# Mutating a nanobody against a DUF1878 family protein

The target is a DUF1878 family protein from Bacillaceae: MDINEVMKRMNKLEYHQKLLLKVIENRNLEFFKLIVEKSLTEREVKDFFRLCEELSMELEEQKAEGFVYFHPLYNKFKYGLHKNLEPKEVVQACLAQGLFSSLMSEFVKYP

The starting nanobody binder, numbered sequentially along its chain: QVQLVESGGGLVQAGGSLRLSCAASGFTSRIVNMAWYRQAPGKEREWVAAIDALTGSTRYADSVKGRFTISRDNAKNTVYLQMNSLKPEDTAVYYCNVFSISDTGALDLYWGQGTQVTVSA

Predicted starting complex, target first:
Amino acid sequence: MDINEVMKRMNKLEYHQKLLLKVIENRNLEFFKLIVEKSLTEREVKDFFRLCEELSMELEEQKAEGFVYFHPLYNKFKYGLHKNLEPKEVVQACLAQGLFSSLMSEFVKYP
Amino acid sequence: QVQLVESGGGLVQAGGSLRLSCAASGFTSRIVNMAWYRQAPGKEREWVAAIDALTGSTRYADSVKGRFTISRDNAKNTVYLQMNSLKPEDTAVYYCNVFSISDTGALDLYWGQGTQVTVSA
């Protein structure tokens, strides 16, 4: 398969991706929709999950130590996110699919 | 292979209780969360409750908050839905759902066969 055929297949996939996002609108799969819209790769999704899992564990530790204010964790989240991801959008998409619920329920409180 | 088997559905009078179970087996990918969905006749499938596999944190749809409780037995890889104060509007097929991620970042959703819950007036 030559590079021109690869590019044609990629263009068709991008077109189908946009159409599928419209089909998905009414299914409450907002995290999957976000991954598709922002064109994240599987590796980038893996990195995102690692970040959120680490922060979730830090949150549990800080709660156990009596902390009630988590703005520093939110800053770690913001600066650790993939460049294409907007923090507020990610928080809402995760909450919509029940992902990292404890972490995202705290983060939604911060601007 | 991956299997999700629901049980515990049935017929109950309004105000009654049921406990649904979902036994999960055959997973090779990391489970991210486990959830319950339901589908009433003629309606789209809707989310009911979810539990985070890492932290045990739970979330509920507004329509069931305070009446339903999701929990997990990690040793048996089983998720439960305790349904109290049942209303006729809760009548639906209830589906167990597992969200997983692989070593490479592949995302998968798995569904059980469903268990019928019928709440009579």

All structures and binding outcomes here are predictions from modelled complexes, not measurements.

## What happens with serine in place of the binder's Asn33 and aspartate in place of its Ile101?

The modelled interface deteriorates sharply from the starting design, which remains the template. Asn33 hydrogen-bonds to the backbone of target Gln97 and Gly98, and Ile101 rests against target Phe49. The mutant cannot be placed reliably, perhaps partly because a charge suits that aromatic surface poorly.

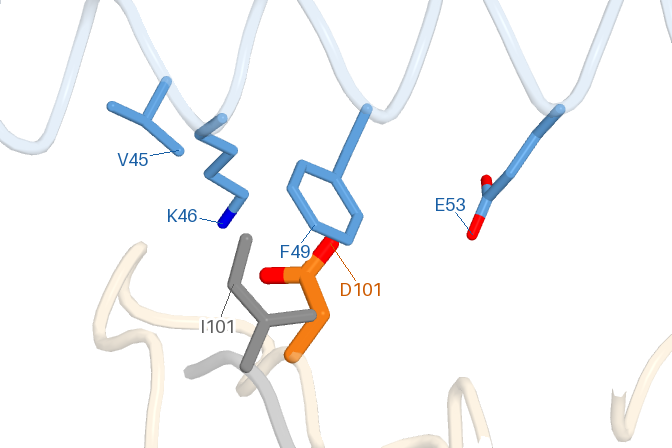
Aspartate (orange) in place of Ile101 (gray), with target Val45, Lys46, Phe49 and Glu53 (blue). Only one of the repeated predictions is pictured each time, with dashes for its possible hydrogen bonds; the text goes by what most predictions agree on, which may be fewer bonds.

## What about serine in place of Ala50 and valine in place of Thr55?

The modelled interaction gets stronger, and this mutant becomes the template. Val55 presses against target Glu60, which threonine only grazes, while Ser50 brushes target Gly98 where alanine has no steady contact. Binder Arg59 shifts its packing from target Leu95 to Gly98, and binder Asn33 loses both hydrogen bonds. The new packing may outweigh those losses.

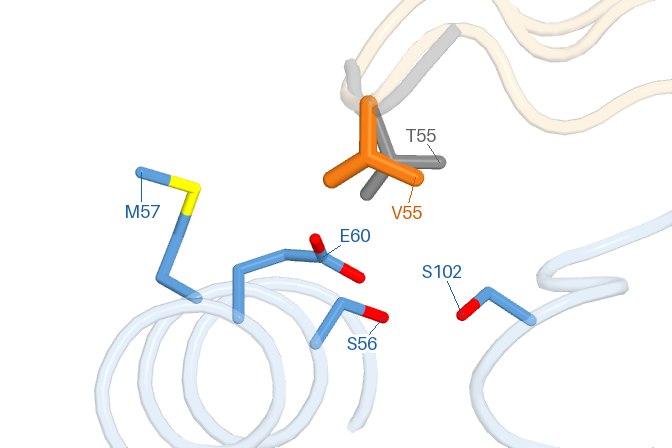
Valine in place of Thr55, with target Ser56, Met57 and Glu60.

## How do glutamine in place of Thr104 and lysine in place of Gly105 fare?

The modelled interaction gets much weaker. In the template, Thr104 hydrogen-bonds to target Glu42, and Gly105 skims target Glu42, Val45 and Lys46. The mutant has no dependable pose, but two longer side chains may crowd this helix.

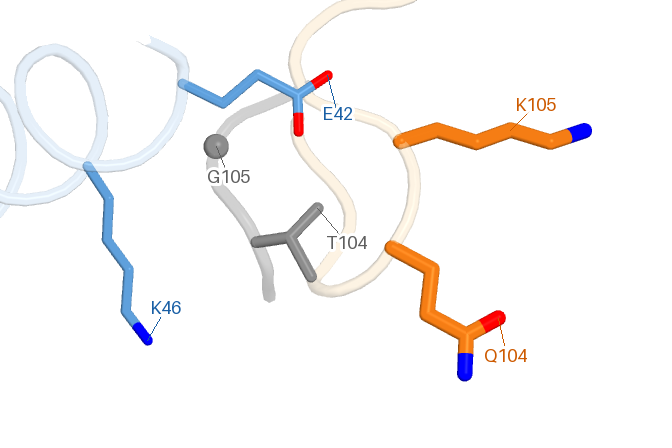
Gln104 and Lys105 overlaid on the template's pose, with target Glu42 and Lys46.

## What follows from lysine in place of Asn33 and tyrosine in place of Leu107?

The modelled interface deteriorates greatly. Leu107 nestles among target Phe31, Phe32, Val45 and Phe49, while Asn33 lies lightly against the target's Gly98 loop. Added bulk or charge could disturb these sites, though the mutant's placement is uncertain.

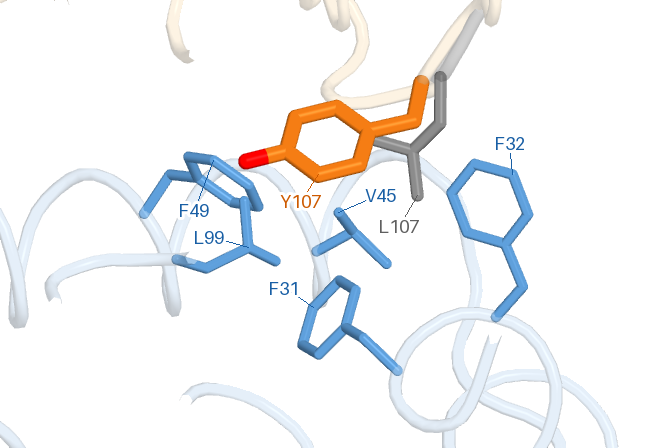
Tyrosine in place of Leu107, overlaid on the template's pose, with target Phe32, Val45 and Phe49.

## What do valine in place of Asp52 and glutamate in place of Phe99 do?

They make the modelled interaction far weaker. Asp52 only grazes target Phe100, but Phe99 lies against target Phe32, Phe49 and Leu99. No reliable pose emerges, plausibly because burying a carboxylate among these nonpolar residues is costly.

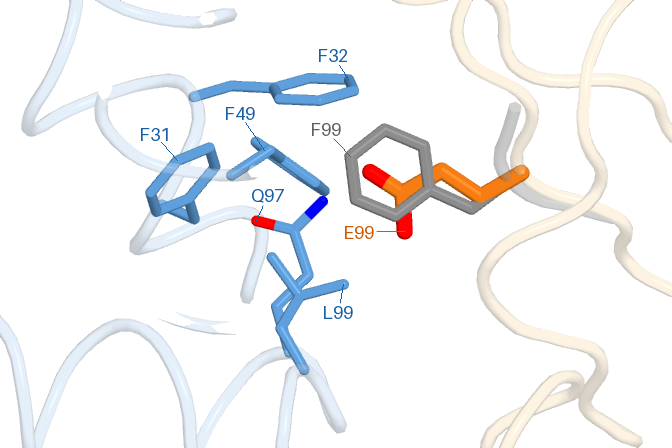
Glutamate in place of Phe99, overlaid on the template's pose, with target Phe32, Phe49 and Leu99.

## And threonine in place of Gly105 with methionine in place of Leu107?

The modelled interface deteriorates severely. Both positions face the target helix around Val45, where tiny glycine and branched leucine may fit better than their replacements. The mutant's contacts are too uncertain to confirm this.

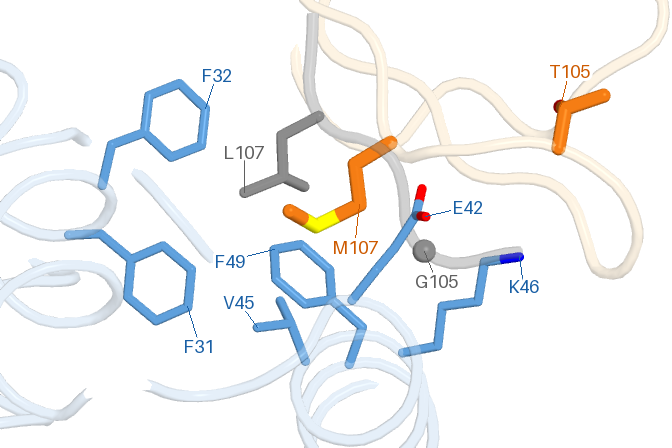
Binder mutations Thr105 and Met107, with target Phe32, Glu42, Val45 and Phe49.

## What comes of glycine in place of Ser57 and leucine in place of Phe99?

The modelled interaction gets much stronger, and both mutations enter the template. Binder Leu99 keeps target Phe32 and Leu99 but releases Phe49, and Gly57 loosens serine's contact with target Ser102.

Binder Asn33 regains its bond to target Gly98 and meets target Leu99, while binder Asp52 gains a hydrogen bond to the target's Phe100 backbone. The smaller residues may let this target loop settle closer, though neither can be credited alone.

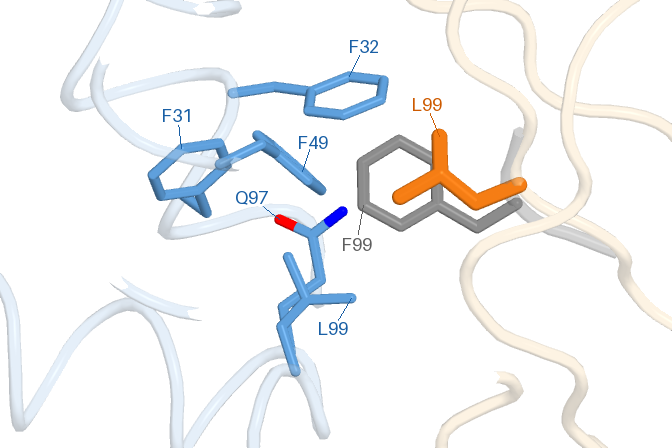
Leucine in place of Phe99, with target Phe32, Phe49 and Leu99.

## How does the binder respond to glycine in place of Asn33 and methionine in place of Leu109?

Its modelled interaction gets weaker. Met109 keeps leucine's contacts with target Leu29 and Phe32, but Gly33 lets go of target Gly98 and Leu99, which may be the greater cost. Binder Asp52 and Val55 also lose some packing.

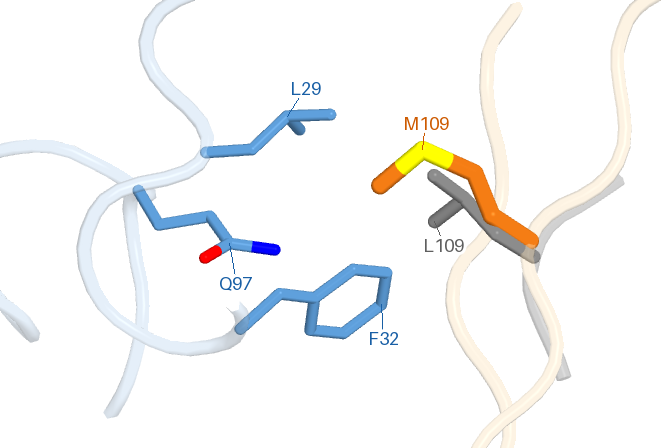
Methionine in place of Leu109, with target Leu29, Phe32 and Gln97.

## What about phenylalanine in place of Asn33 and isoleucine in place of Leu107?

The modelled interface deteriorates markedly. Ile107 retains target Phe32, Val45 and Phe49. Phe33 still touches target Leu99 but cannot form asparagine's hydrogen bond, and binder Asp52 loses its bonds to the backbone of target Phe100 and Ser101. The ring may push this loop away.

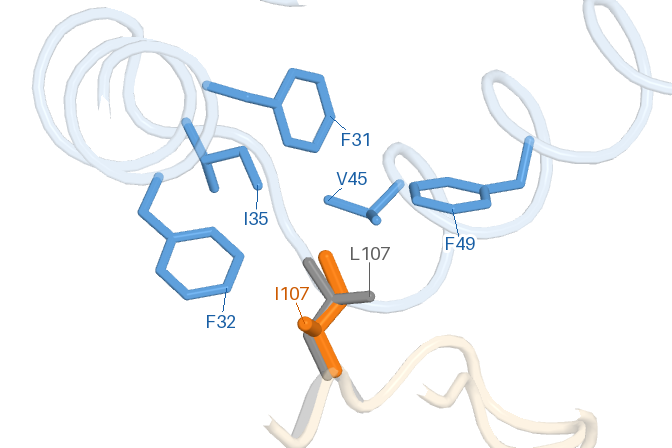
Isoleucine in place of Leu107, with target Phe32, Val45 and Phe49.

## What happens with tyrosine in place of both Asn33 and Thr104?

A weaker modelled interaction results. Tyr33 trades the bond to target Gly98 for one to Gln97 and packs more widely, but binder Asp52 again loses its backbone bonds. Tyr104 forfeits threonine's bond to target Glu42. The extra packing apparently does not compensate.

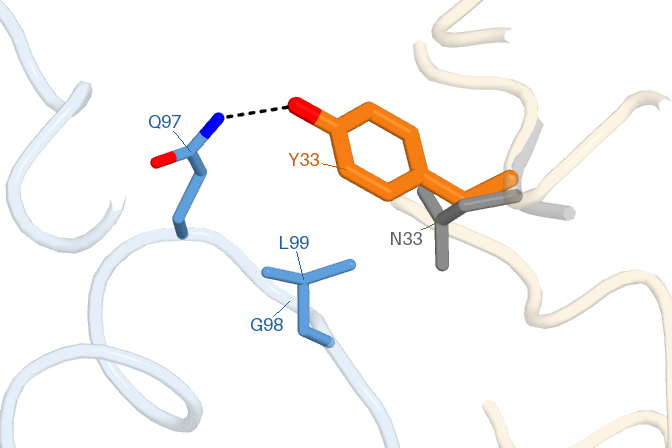
Tyrosine in place of Asn33, with target Gln97, Gly98 and Leu99.

## How do proline in place of binder Leu99 and glutamine in place of Ile101 fare?

The modelled interaction becomes far weaker. The template's two residues cover target Phe32, Leu99 and Phe49. The mutant lacks a trustworthy pose; proline may distort the binder's CDR3 loop, and glutamine may be too polar for this patch.

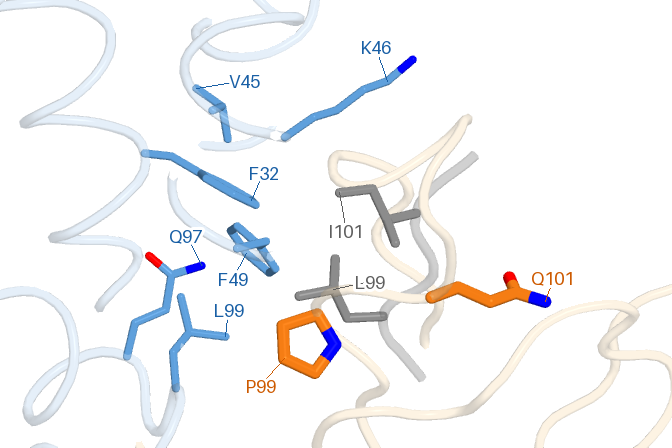
Binder mutations Pro99 and Gln101, with target Phe32, Phe49 and Leu99.

## What do serine in place of Asn33 and isoleucine in place of binder Leu99 do?

The modelled interface is about as good as before, so the template stays. Ser33 keeps the bond to target Gly98 but not the contact with target Leu99. Ile99 preserves leucine's packing and adds target Gln97. Elsewhere, new hydrogen bonds appear while binder Leu109 releases target Leu29, so gains and losses seem to balance.

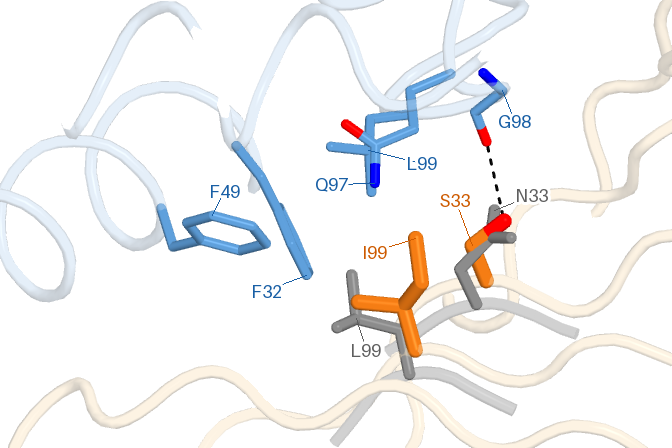
Binder mutations Ser33 and Ile99, with target Phe32, Gln97, Gly98 and Leu99.

## And phenylalanine in place of both Leu107 and Leu109?

The modelled interface deteriorates steeply. Together the leucines cover target Leu29, Phe32, Val45 and Phe49. Phenylalanine is also hydrophobic, yet the mutant finds no convincing placement, suggesting that shape matters too.

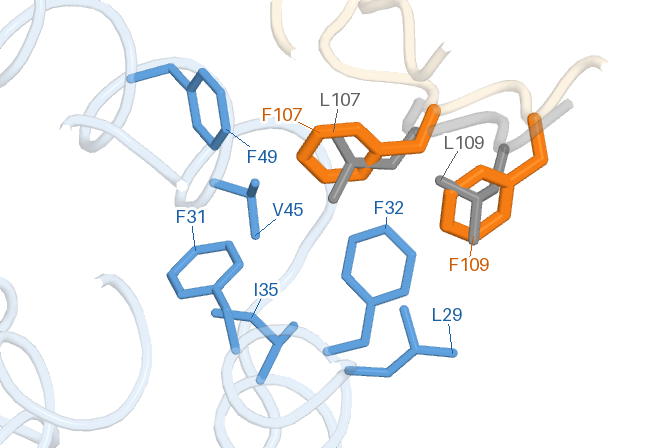
Binder mutations Phe107 and Phe109, with target Leu29, Phe32, Val45 and Phe49.

## What follows from asparagine in place of Gly105 and tyrosine in place of Leu109?

The modelled interaction gets much weaker. Asn105 gains a hydrogen bond to target Lys46, and Tyr109 retains target Leu29 and Phe32. However, binder Leu99 slips from target Phe32 and Leu99 to Phe49, and binder Ile101 from target Phe49 to Lys46. This rearrangement may cost more than the bond returns.

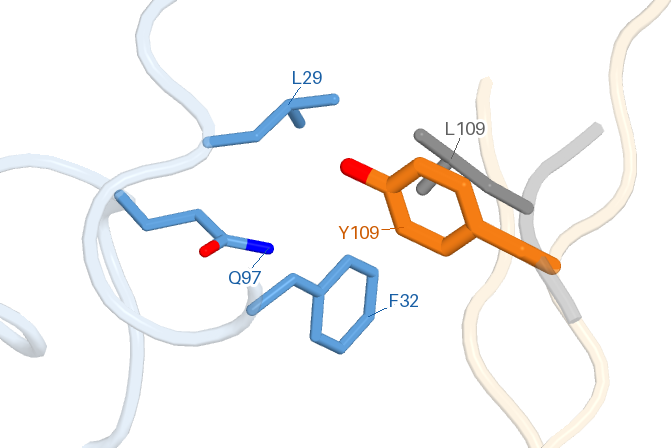
Tyrosine in place of Leu109, with target Leu29, Phe32 and Gln97.

## What comes of arginine in place of Asp52 and serine in place of Arg59?

A large deterioration of the modelled interface follows. Both template residues hydrogen-bond to the target's backbone, Asp52 at Phe100 and Ser101, and Arg59 at Leu95. The mutant's pose is unresolved, but a long, positive arginine seems a poor substitute for a short hydrogen-bond acceptor.

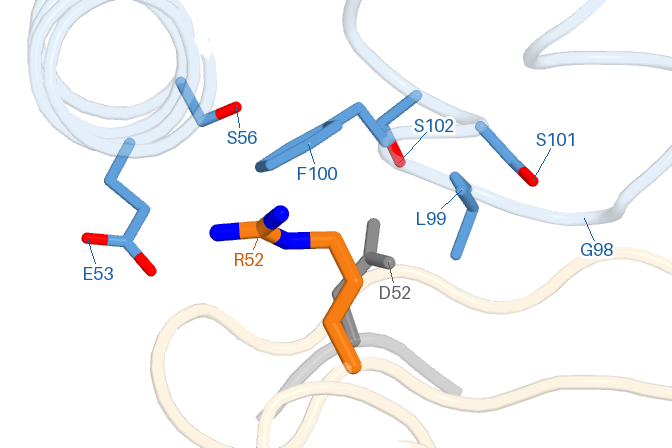
Arginine in place of Asp52, with target Phe100, Ser101 and Ser102.

## How do glycine in place of Arg59 and leucine in place of Ile101 fare?

The modelled interface improves, making this the template. Leu101 keeps target Phe49, while Gly59 gives up target Leu95. Binder Arg45 and Ser50 gain hydrogen bonds to target Asn28 and Ser101 respectively, and binder Trp47 meets target Gly98, although binder Asp52 keeps only its bond to target Phe100. Removing arginine may let the framework approach, but the two mutations are not tested separately.

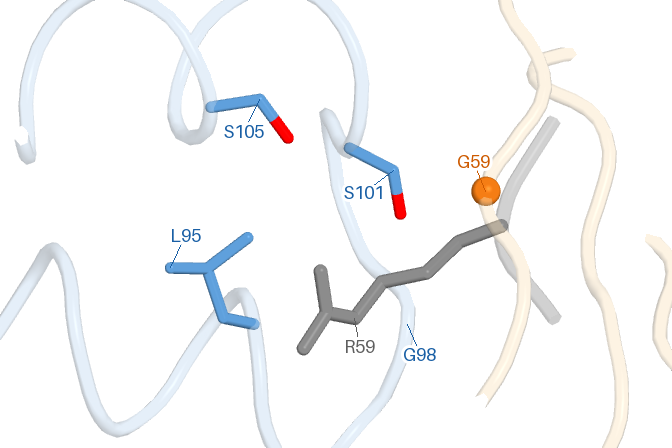
Glycine in place of Arg59, with target Leu95, Gly98 and Ser101.

## What about threonine in place of Ser50 and isoleucine in place of Val55?

The modelled interaction weakens greatly. Ile55 touches target Ser56, Met57 and Glu60, as valine does. Thr50 still rests on target Gly98 but lacks serine's hydrogen bonds to target Gly98 and Ser101. Its extra methyl may misdirect the hydroxyl.

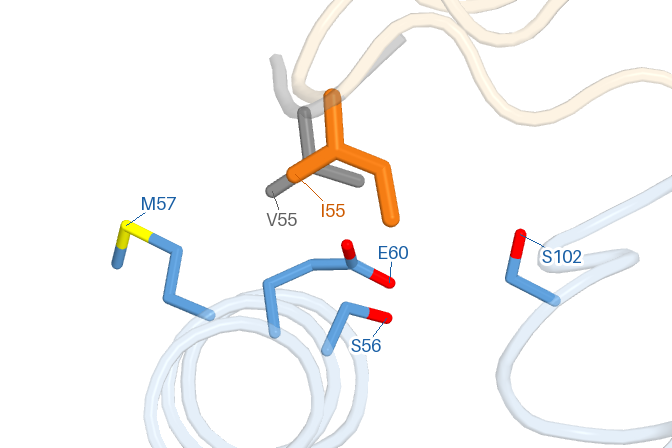
Isoleucine in place of Val55, with target Ser56, Met57 and Glu60.

## What happens with aspartate in place of Val32 and tyrosine in place of Leu107?

The modelled interface deteriorates heavily. Both template residues lean on target Phe49, and Leu107 also on target Phe32 and Val45. Charge and bulk at this patch are plausible causes, though the mutant cannot be positioned with confidence.

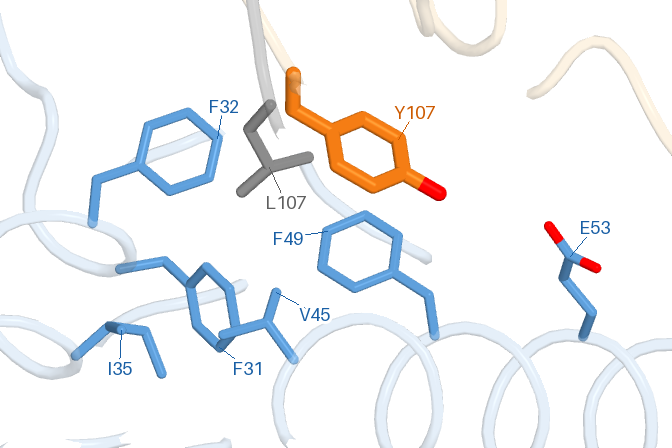
Tyrosine in place of Leu107, with target Phe32, Val45 and Phe49.

## Which design comes out best, and what does this target want?

The best design carries Ser50, Val55, Gly57, Gly59, Leu99 and Leu101. Its interface is confidently predicted, and its modelled interaction is far stronger than the starting design's.

Its sequence: QVQLVESGGGLVQAGGSLRLSCAASGFTSRIVNMAWYRQAPGKEREWVASIDALVGGTGYADSVKGRFTISRDNAKNTVYLQMNSLKPEDTAVYYCNVLSLSDTGALDLYWGQGTQVTVSA

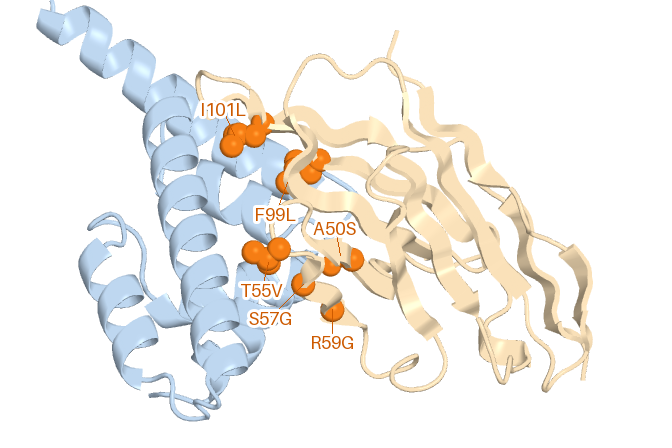
The final complex, with the target pale blue, the binder pale orange and the mutated side chains as orange spheres.

The predictions favor aliphatic side chains over the target's hydrophobic patch of Leu29, Phe32, Val45, Phe49 and Leu99. The binder supplies Val32 and leucines at 99, 101, 107 and 109.

Along the target's Gly98 to Ser101 stretch, they favor short hydrogen-bonding partners: binder Asn33, Ser50 and Asp52, with glycines nearby at 57 and 59. Along the target's helix, binder Arg30 forms a salt bridge with Glu53, binder Asp103 and Thr104 hydrogen-bond to Lys46 and Glu42, and binder Leu54 and Val55 cover Met57.

The predictions disfavor charged or polar residues at binder positions 32, 99 and 101, aromatic rings at 33, 107 and 109, and larger residues at 50, 104 and 105. Because the mutations come in pairs, each single-position preference is an inference.